The starting design was a 66-residue minibinder against a cupin domain protein from Planctomycetota, of which the sequence below may be a single domain.

Target: MANTTVLNAGPWQDLHQHVFEHGPTKAPGKLFVKEALGATGCEMSLNKLPAGAAYPFTHRHQQNEELYVVVSGSGEFYADGQLFPLSEGTVLRVAPAGVRSIKAGDEADLCFLCIQAAAGTLTGGTITDGEMVDASFAWPTATAQA

Starting design: MKKKYTKEEKERKFEEAKEKIIKYKEEEGKDPGDFSFLVLDERPFTAEQREKLHELYNELMAIVMN

Co-folded model of the target and the binder:
């Protein structure tokens, strides 16, 4: 019953070594973290689209909204007949019904996070769900035997 | 309302849909390369070819998400 689980995905330049598998299908450069972390409130994937590559399809969700966060590279996001330019630090939200797709530009890989959560379920937010616990905290230092 | 495929039906239908994509690329004189069900390098294809590939990938993804 640990409160913390850590996953080290490695550097983004090597993300292609993570291969998402679903039945007979394989997709390099896609890593889902929910199961590995034991997360219950959201899902997240780390994604890398090689330069020039695109999702050649559109889809939507039944209940989950998604946030897309561009970590590096550039590209375009399609939603409901519109195109949105993507660059480092672009963040966008897609409601479940949004018909969406994404592609990388021709010159660099597009690296992004995709975060899913059931739309309409977050309560609180920002810092107001937080509480102070240890007024005497100091960052631990390495101890050496004397 | 939605009919679910068995595991065997899903695998067979997936391989059929994948083969259509590979065959279309070959018929258009392109190297099919390594297959990915999520990712297509669109650079070698014309707009008309991309439209056909998107149709084929939509069929494949409907099976994957079944």
């Amino acid at each position: 019953m640990a409160n913390t689980t850590v996953l080290n995905a490695g550097p983004w330049q090597d993300l292609h070594q993570h291969v998402f598998e679903h039945g007979p299908t394989k997709a390099p450069g896609k890593l889902f973290v929910k199961e590995a972390l034991g997360a219950t409130g959201c899902e997240m994937s780390l994604n890398k689209l090689p330069a020039g590559a695109a999702y050649p399809f559109t889809h939507r969700h039944q209940q989950n909204e998604e946030l897309y966060v561009v970590v590096s590279g550039s590209g375009e996001f399609y939603a409901d007949g519109q195109l949105f330019p993507l660059s480092e630090g672009t963040v966008l939200r897609v409601a479940p019904a949004g018909v969406r797709s994404i592609k990388a530009g021709d010159e660099a890989d597009l690296c992004f996070l995709c975060i899913q959560a059931a739309a309409g379920t977050l309560t609180g937010g920002t810092i107001t769900d937080g509480e102070m616990v240890d007024a005497s905290f100091a960052w631990p230092t390495a101890t050496a035997q004397a | 309302m939605k009919k679910k495929y068995t595991k065997e039906e899903k695998e067979r239908k997936f391989e059929e849909a994948k083969e259509k994509i590979i065959k279309y690329k070959e018929e258009e004189g392109k190297d099919p390369g390594d297959f990915s069900f999520l990712v297509l390098d669109e650079r070698p294809f014309t707009a008309e070819q991309r439209e056909k590939l998107h149709e084929l990938y939509n069929e494949l993804m409907a099976i994957v998400m079944n």

All structures and binding effects described here came from computation, not experiment.

The binder engaged the target mainly through the loop between its two helices. Binder Phe37 and Leu38 covered a patch around target Ala27, while Leu40, Glu42 and Arg43 hydrogen-bonded to the backbone of the target loop spanning Ala51 to Ala54. From the binder's second helix, His54 and Tyr57 rested on target Pro56, and Met61 on target Phe57.

## Mutant 1: R43S

Binder Arg43 hydrogen-bonded to the backbone of target Ala51 and lay against Gly52 and Asp106. With serine there, the design ranked about the same, and the start remained the incumbent. Serine only grazed target Gly52, suggesting that the arginine's contacts contributed little net benefit.

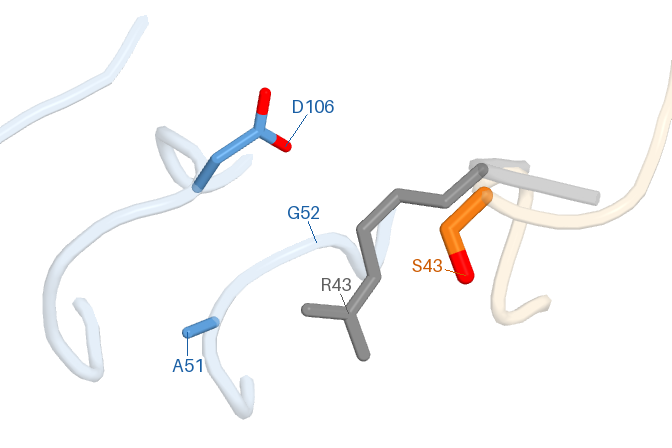
R43S, with the old side chain in gray, the new one in orange, and target Ala51, Gly52 and Asp106 in blue. Only one of the repeated predictions is pictured each time, with dashes for its possible hydrogen bonds; the text counts only contacts that most of the models share.

## Mutant 2: R43E

Glutamate replaced the same arginine, reversing the charge beside target Asp106. This mutant was expected to be a weaker binder. It could not be placed reliably on the target, but since serine was tolerated, repulsion from Asp106 seemed a likelier cause than loss of the arginine.

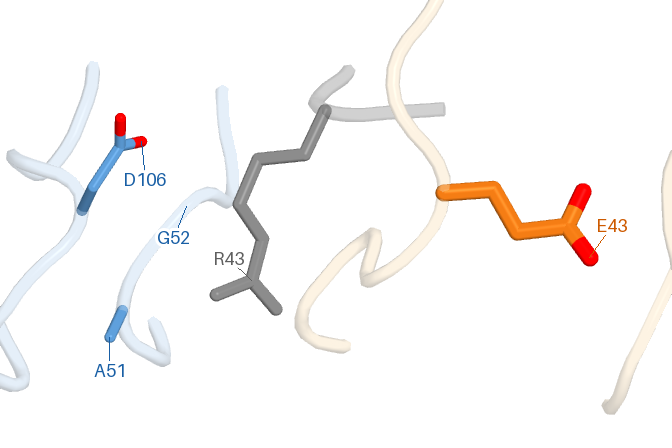
R43E, laid onto the earlier design's pose, beside target Ala51, Gly52 and Asp106.

## Mutant 3: R43Y

Tyrosine took the place of Arg43 next to target Ala51 and Gly52. The design ranked far worse and had no dependable pose. A rigid ring may fit poorly at a site that accepted both small serine and flexible arginine.

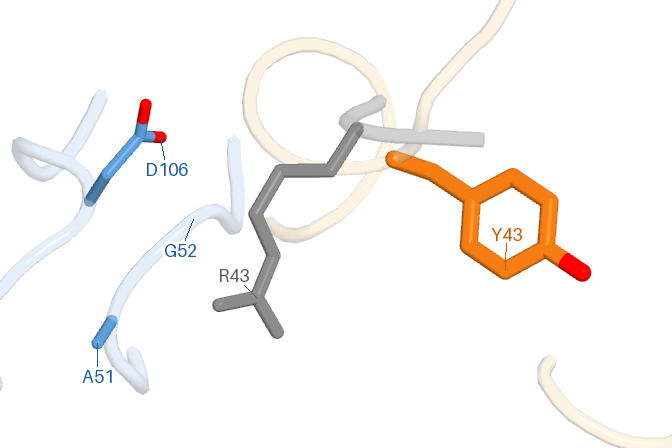
R43Y, superimposed on the earlier pose, with target Ala51, Gly52 and Asp106.

## Mutant 4: D34M, E42Y and E51K

Of these binder residues, only Glu42 held steady contacts, bonding backbone to backbone with target Gly52 and touching Ala54. Asp34 sat in the loop and Glu51 in the second helix. The mutant ranked worse. Its placement was uncertain, leaving the cause unresolved.

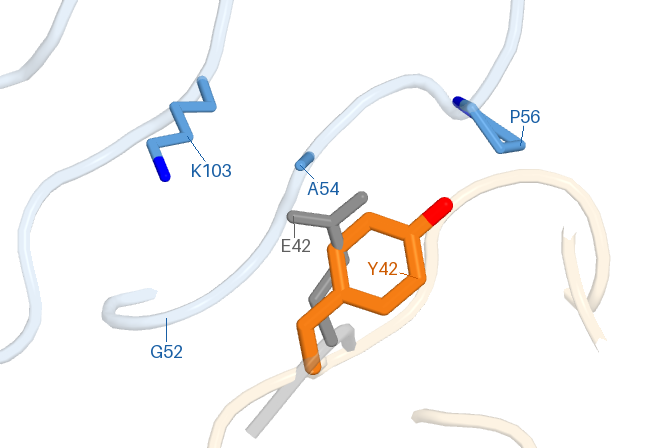
E42Y near target Gly52, Ala54, Pro56 and Lys103.

## Mutant 5: E11L, N58L and M61D

In the binder's helices, Glu11 had no steady contact, Asn58 brushed target Pro56 through Thr58, and Met61 leaned on target Phe57. Together the substitutions were expected to give a weaker binder. No reliable pose emerged. Placing a charged aspartate against a phenyl ring was plausibly costly, although that change was not isolated.

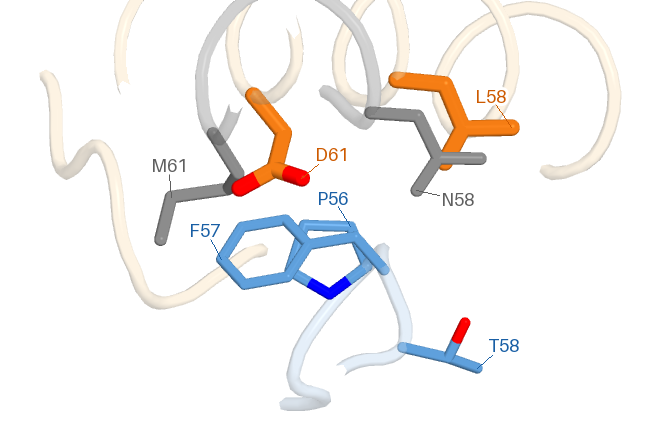
M61D and N58L with target Pro56, Phe57 and Thr58.

## Mutant 6: L38I, L40G and Y57F

Binder Leu38 touched target Ala27, Lys30 and Phe57. Binder Leu40 and Tyr57 both met target Pro56, and Leu40 also bonded to the Ala54 backbone. This combination ranked worse, without a well-defined pose. Glycine may have removed packing and loosened the loop, but the other substitutions could have contributed.

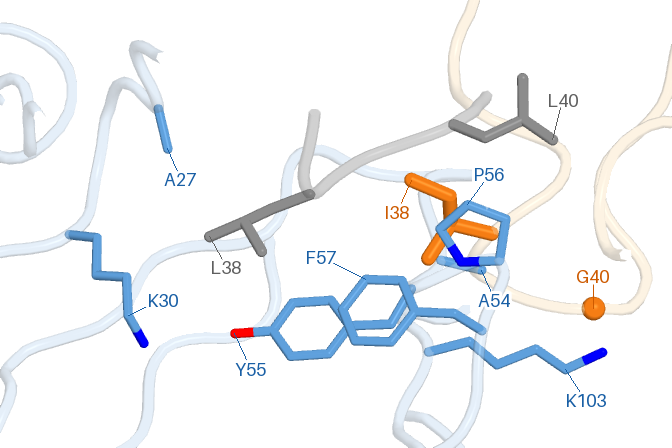
L38I and L40G, laid onto the earlier pose, with target residues including Ala27, Lys30, Ala54, Pro56 and Phe57.

## Mutant 7: F37P

Phe37 in the binder loop lay across target Phe20, Thr25, Lys26 and Ala27. The proline mutant was expected to be a stronger binder and became the incumbent.

Pro37 touched only target Thr25, a contact that binder Leu38 also gained and Phe14 lost. The smaller footprint did not explain the improvement. Proline restricts backbone rotation, so it may have held the loop in a shape suited to the target.

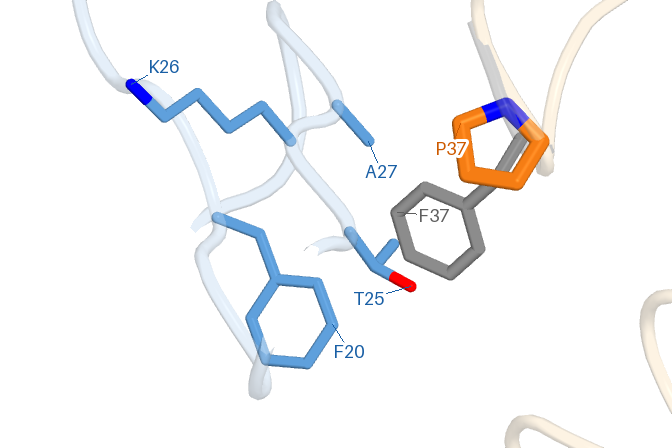
F37P against target Phe20, Thr25, Lys26 and Ala27.

## Mutant 8: R50F

Arg50, in the binder's second helix, held its positive charge close to target Lys103. Phenylalanine ranked better and was carried forward.

The new ring settled on target Pro56. Binder Glu42 exchanged its Gly52 and Ala54 contacts for a salt bridge with target Lys103, binder His54 and Asn58 hydrogen-bonded to target Thr58, and binder Leu38 left target Thr25. The gain probably combined relief of charge repulsion with nonpolar packing on the proline.

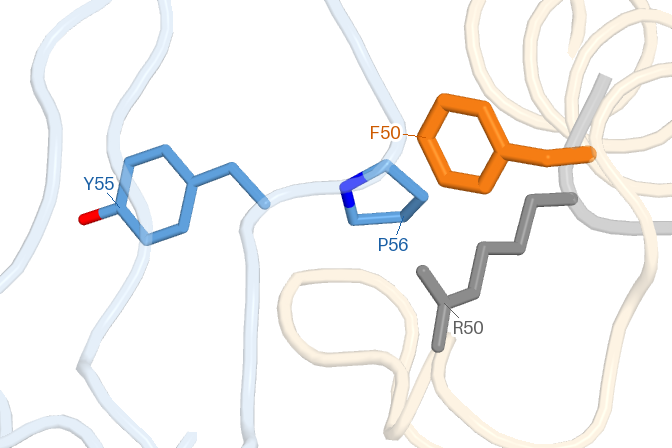
R50F beside target Tyr55 and Pro56.

## Mutant 9: F14Y, S36N and V39A

Phe14 in the binder's first helix touched target Pro24. In the binder loop, Ser36 had no steady partner, and Val39 sat against target Leu49 and Ala53. A stronger binder was predicted, and all three substitutions entered the incumbent.

Tyr14 reached target Pro24 and Thr25, Asn36 met target Ala27, and Ala39 kept only glancing contacts. Binder Lys10 gained a hydrogen bond to target His22 and Met65 reached target His59, while Asn58 lost its bond to target Thr58. Broader contact may have outweighed the lost valine packing, though no single substitution could be credited.

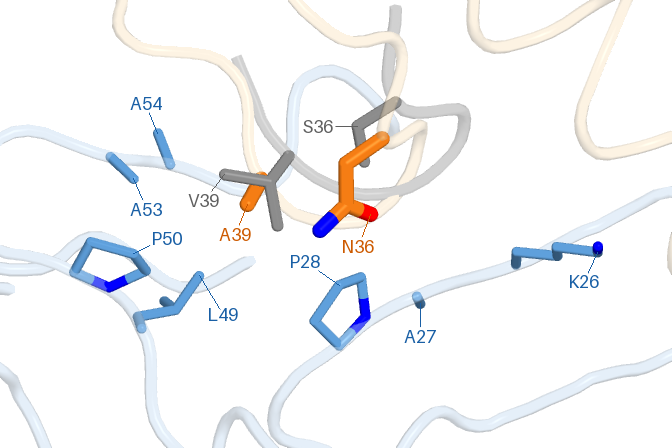
V39A and S36N among target residues including Ala27, Pro28, Leu49 and Ala53.

## Mutant 10: E42L, H54M and Y57I

Binder Glu42 paired with target Lys103, His54 engaged target Phe57 and hydrogen-bonded to Thr58, and Tyr57 covered target Pro56. The mutant ranked far worse.

Leu42 bonded to the target Gly52 backbone and touched Ala54 and Lys103. Ile57 stayed on target Pro56, which Met54 only skimmed. Losing the histidine's interactions may have mattered, but the salt bridge and the tyrosine ring disappeared at the same time.

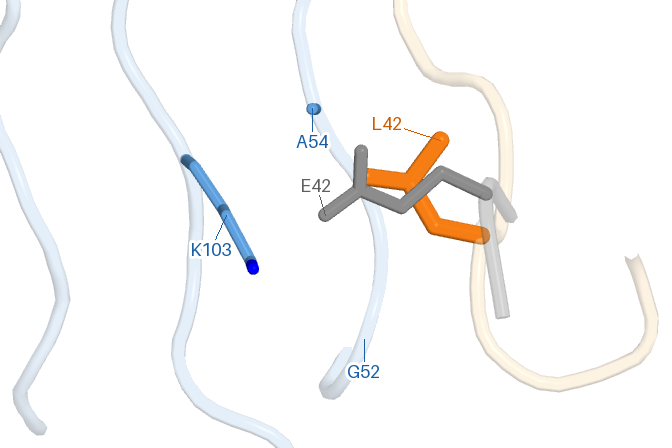
E42L with target Gly52, Ala54 and Lys103.

## Mutant 11: L38F and E42V

Binder Leu38 contacted target Ala27, Lys30 and Phe57, and Glu42 formed the salt bridge to target Lys103. This pair ranked better and was retained.

Phe38 kept the leucine's partners and extended to target Phe20, Thr25 and Tyr55. Val42 lay against target Lys103 and bonded backbone to backbone with Gly52. Binder Asn36 reached target Pro28, and Arg43 bonded to the backbones of target Ala51 and Asp106. Fuller coverage of an aromatic patch was a plausible reason, although neither substitution was tested alone. The salt bridge appeared dispensable in this setting.

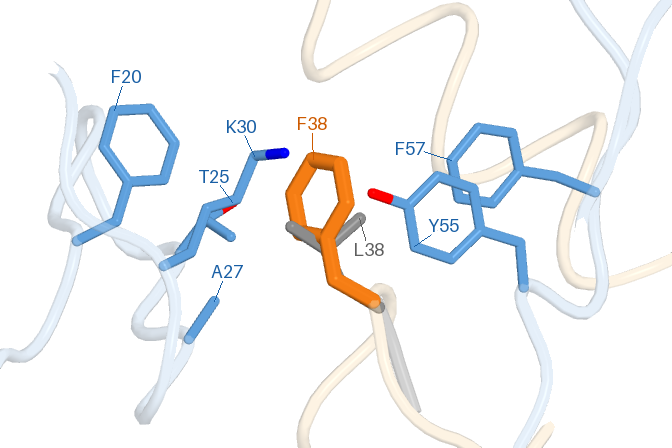
L38F among target Phe20, Thr25, Ala27, Lys30, Tyr55 and Phe57.

## Mutant 12: Y14F, L40M and Y57W

Binder Tyr14 rested on target Pro24, and Leu40 and Tyr57 on target Pro56. The mutant was expected to bind more weakly than the incumbent. Each new residue kept its predecessor's partners, while binder His54 gained a bond to the target Pro56 backbone and Asn36 left target Pro28. These shifts offered no clear explanation.

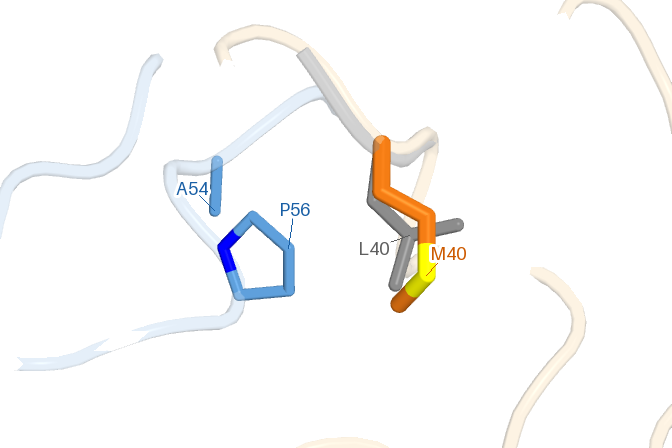
L40M beside target Ala54 and Pro56.

## Mutant 13: L40H and Y57L

Both binder residues packed against target Pro56, with Leu40 also bonded to the Ala54 backbone. Replacing them gave a design that ranked far worse and could not be positioned with confidence. A polar histidine and the loss of the tyrosine ring may each have disrupted the cover over the proline.

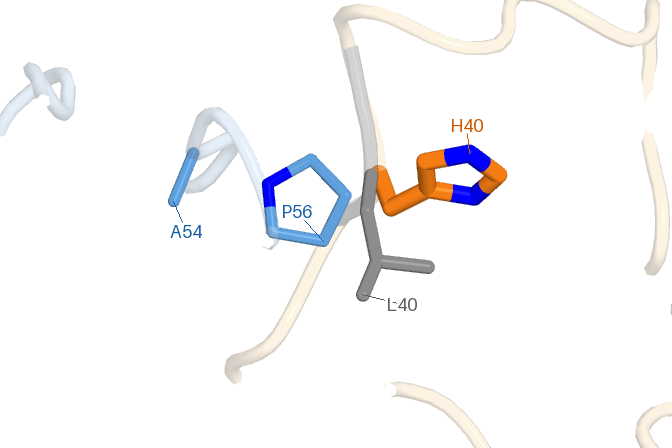
L40H with target Ala54 and Pro56.

## Mutant 14: F38L and L40I

Binder Phe38 spanned the patch containing target Phe20, Tyr55 and Phe57, and Leu40 adjoined target Ala54 and Pro56. The prediction was for a weaker binder. Ile40 preserved its position's contacts, whereas Leu38 lost target Thr25 and Tyr55. That pattern suggested a benefit from the ring at position 38, without excluding a cost from isoleucine.

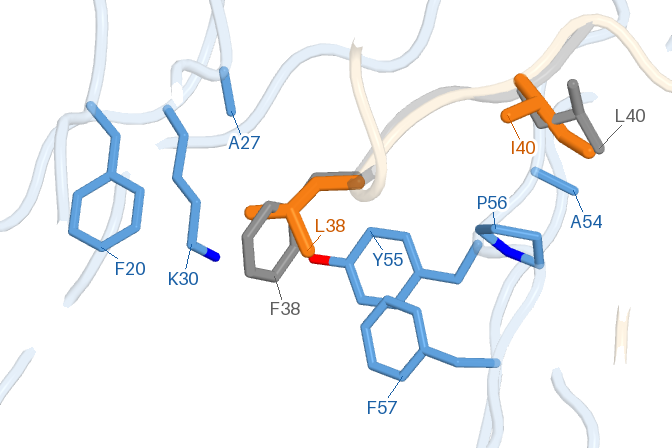
F38L and L40I with target residues including Phe20, Ala54, Tyr55, Pro56 and Phe57.

## Mutant 15: F50I

Isoleucine replaced binder Phe50, which lay on target Pro56. The mutant ranked worse. Ile50 made no steady contact, and binder His54 shifted onto target Pro56, giving up Phe57 and its bond to Thr58. Since isoleucine is also uncharged, phenylalanine probably offered useful reach as well as relief from repulsion.

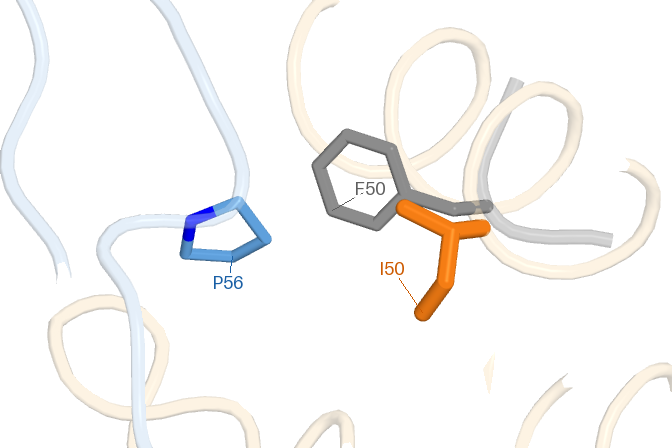
F50I next to target Pro56.

## Mutant 16: R43S, L53I and Y57K

Binder Arg43 bonded to target Ala51 and Asp106, while Leu53 lightly touched target Pro56 and Tyr57 packed against it. This mutant was expected to be a far weaker binder, and no trustworthy pose was found. R43S had been neutral in the starting design, so a lysine near target Pro56 was a reasonable, though unproven, suspect.

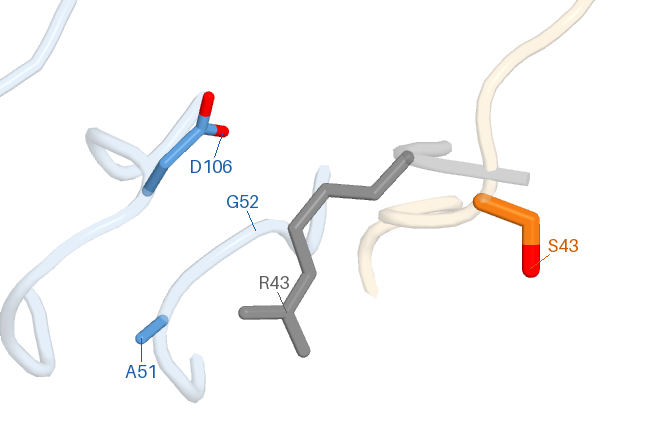
R43S, overlaid on the earlier design's pose, with target Ala51, Gly52 and Asp106.

## Mutant 17: F50I and M61V

Binder Phe50 and Met61 met target Pro56 and Phe57, respectively. The double substitution ranked far worse. Ile50 again lacked a steady partner, and although Val61 still touched target Phe57, binder Pro37, Val42 and His54 lost interactions. The drop exceeded that of F50I alone, implying a cost from valine, which is shorter than methionine and less favorable in helices.

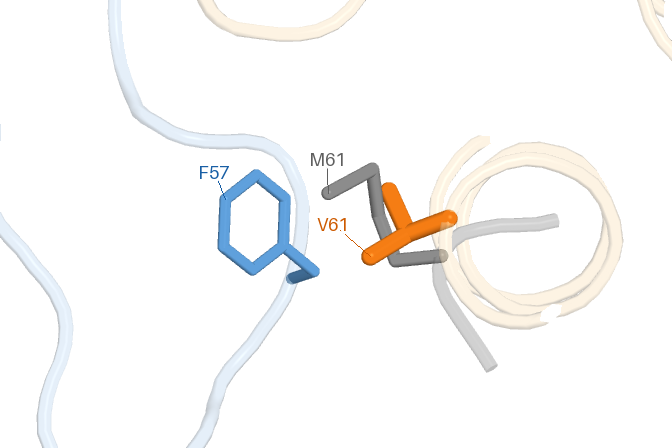
M61V against target Phe57.

## Mutant 18: L40Y

Tyrosine replaced binder Leu40, which bonded to the target Ala54 backbone and touched Pro56. The result was expected to be a much weaker binder. Both contacts persisted, with binder His54 gaining a bond to the target Pro56 backbone and Asn36 leaving target Pro28. The contacts did not account for so large a loss, though the bulkier side chain may have fitted poorly.

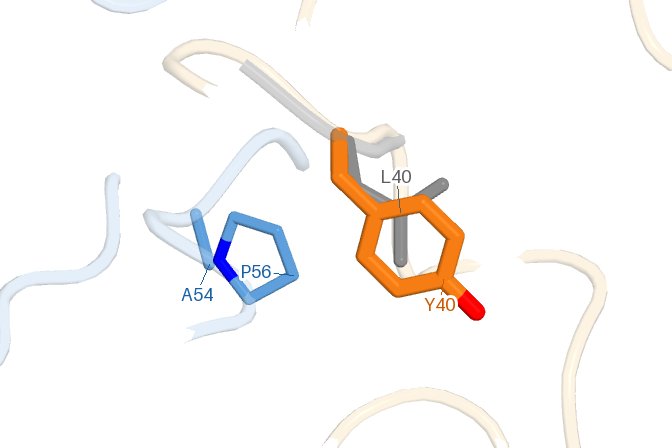
L40Y beside target Ala54 and Pro56.

## The final design and the target's preferences

Mutant 11 was the best design overall, carrying F14Y, S36N, F37P, L38F, V39A, E42V and R50F. It ranked far better than the start, and its interface was predicted with confidence.

Final design: MKKKYTKEEKERKYEEAKEKIIKYKEEEGKDPGDFNPFALDVRPFTAEQFEKLHELYNELMAIVMN

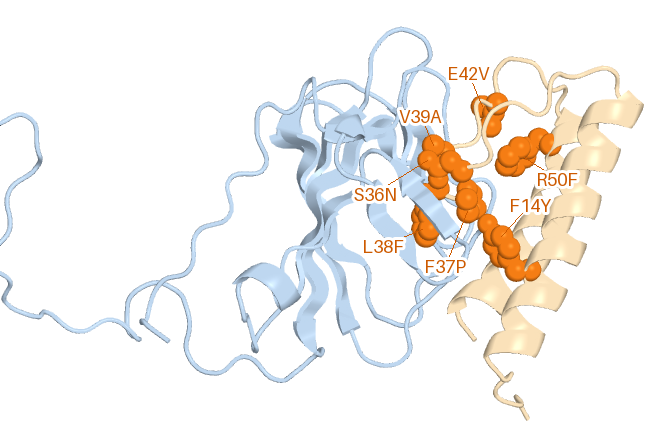
The whole final complex, with the target in pale blue, the binder in pale orange, and side chains that differ from the start as orange spheres.

The predictions favored a binder loop with proline at 37 and phenylalanine at 38, the latter spanning target Phe20, Tyr55 and Phe57. Backbone hydrogen bonds from binder positions 40 and 42 tied this loop to target Ala54 and Gly52. Position 42 accepted valine alongside Phe38. Position 43 accepted arginine or, in the starting design, serine, while glutamate and especially tyrosine were disfavored.

Around target Pro56, the predictions favored a largely nonpolar cover of binder Leu40, Phe50 and Tyr57, with His54 bonding to neighboring target Thr58 and Met61 resting on target Phe57. They argued against arginine or isoleucine at 50, tyrosine at 40, and probably short or charged residues at 61. Every mutant that altered binder Leu40 or Tyr57 ranked worse, although Tyr57 was never changed alone.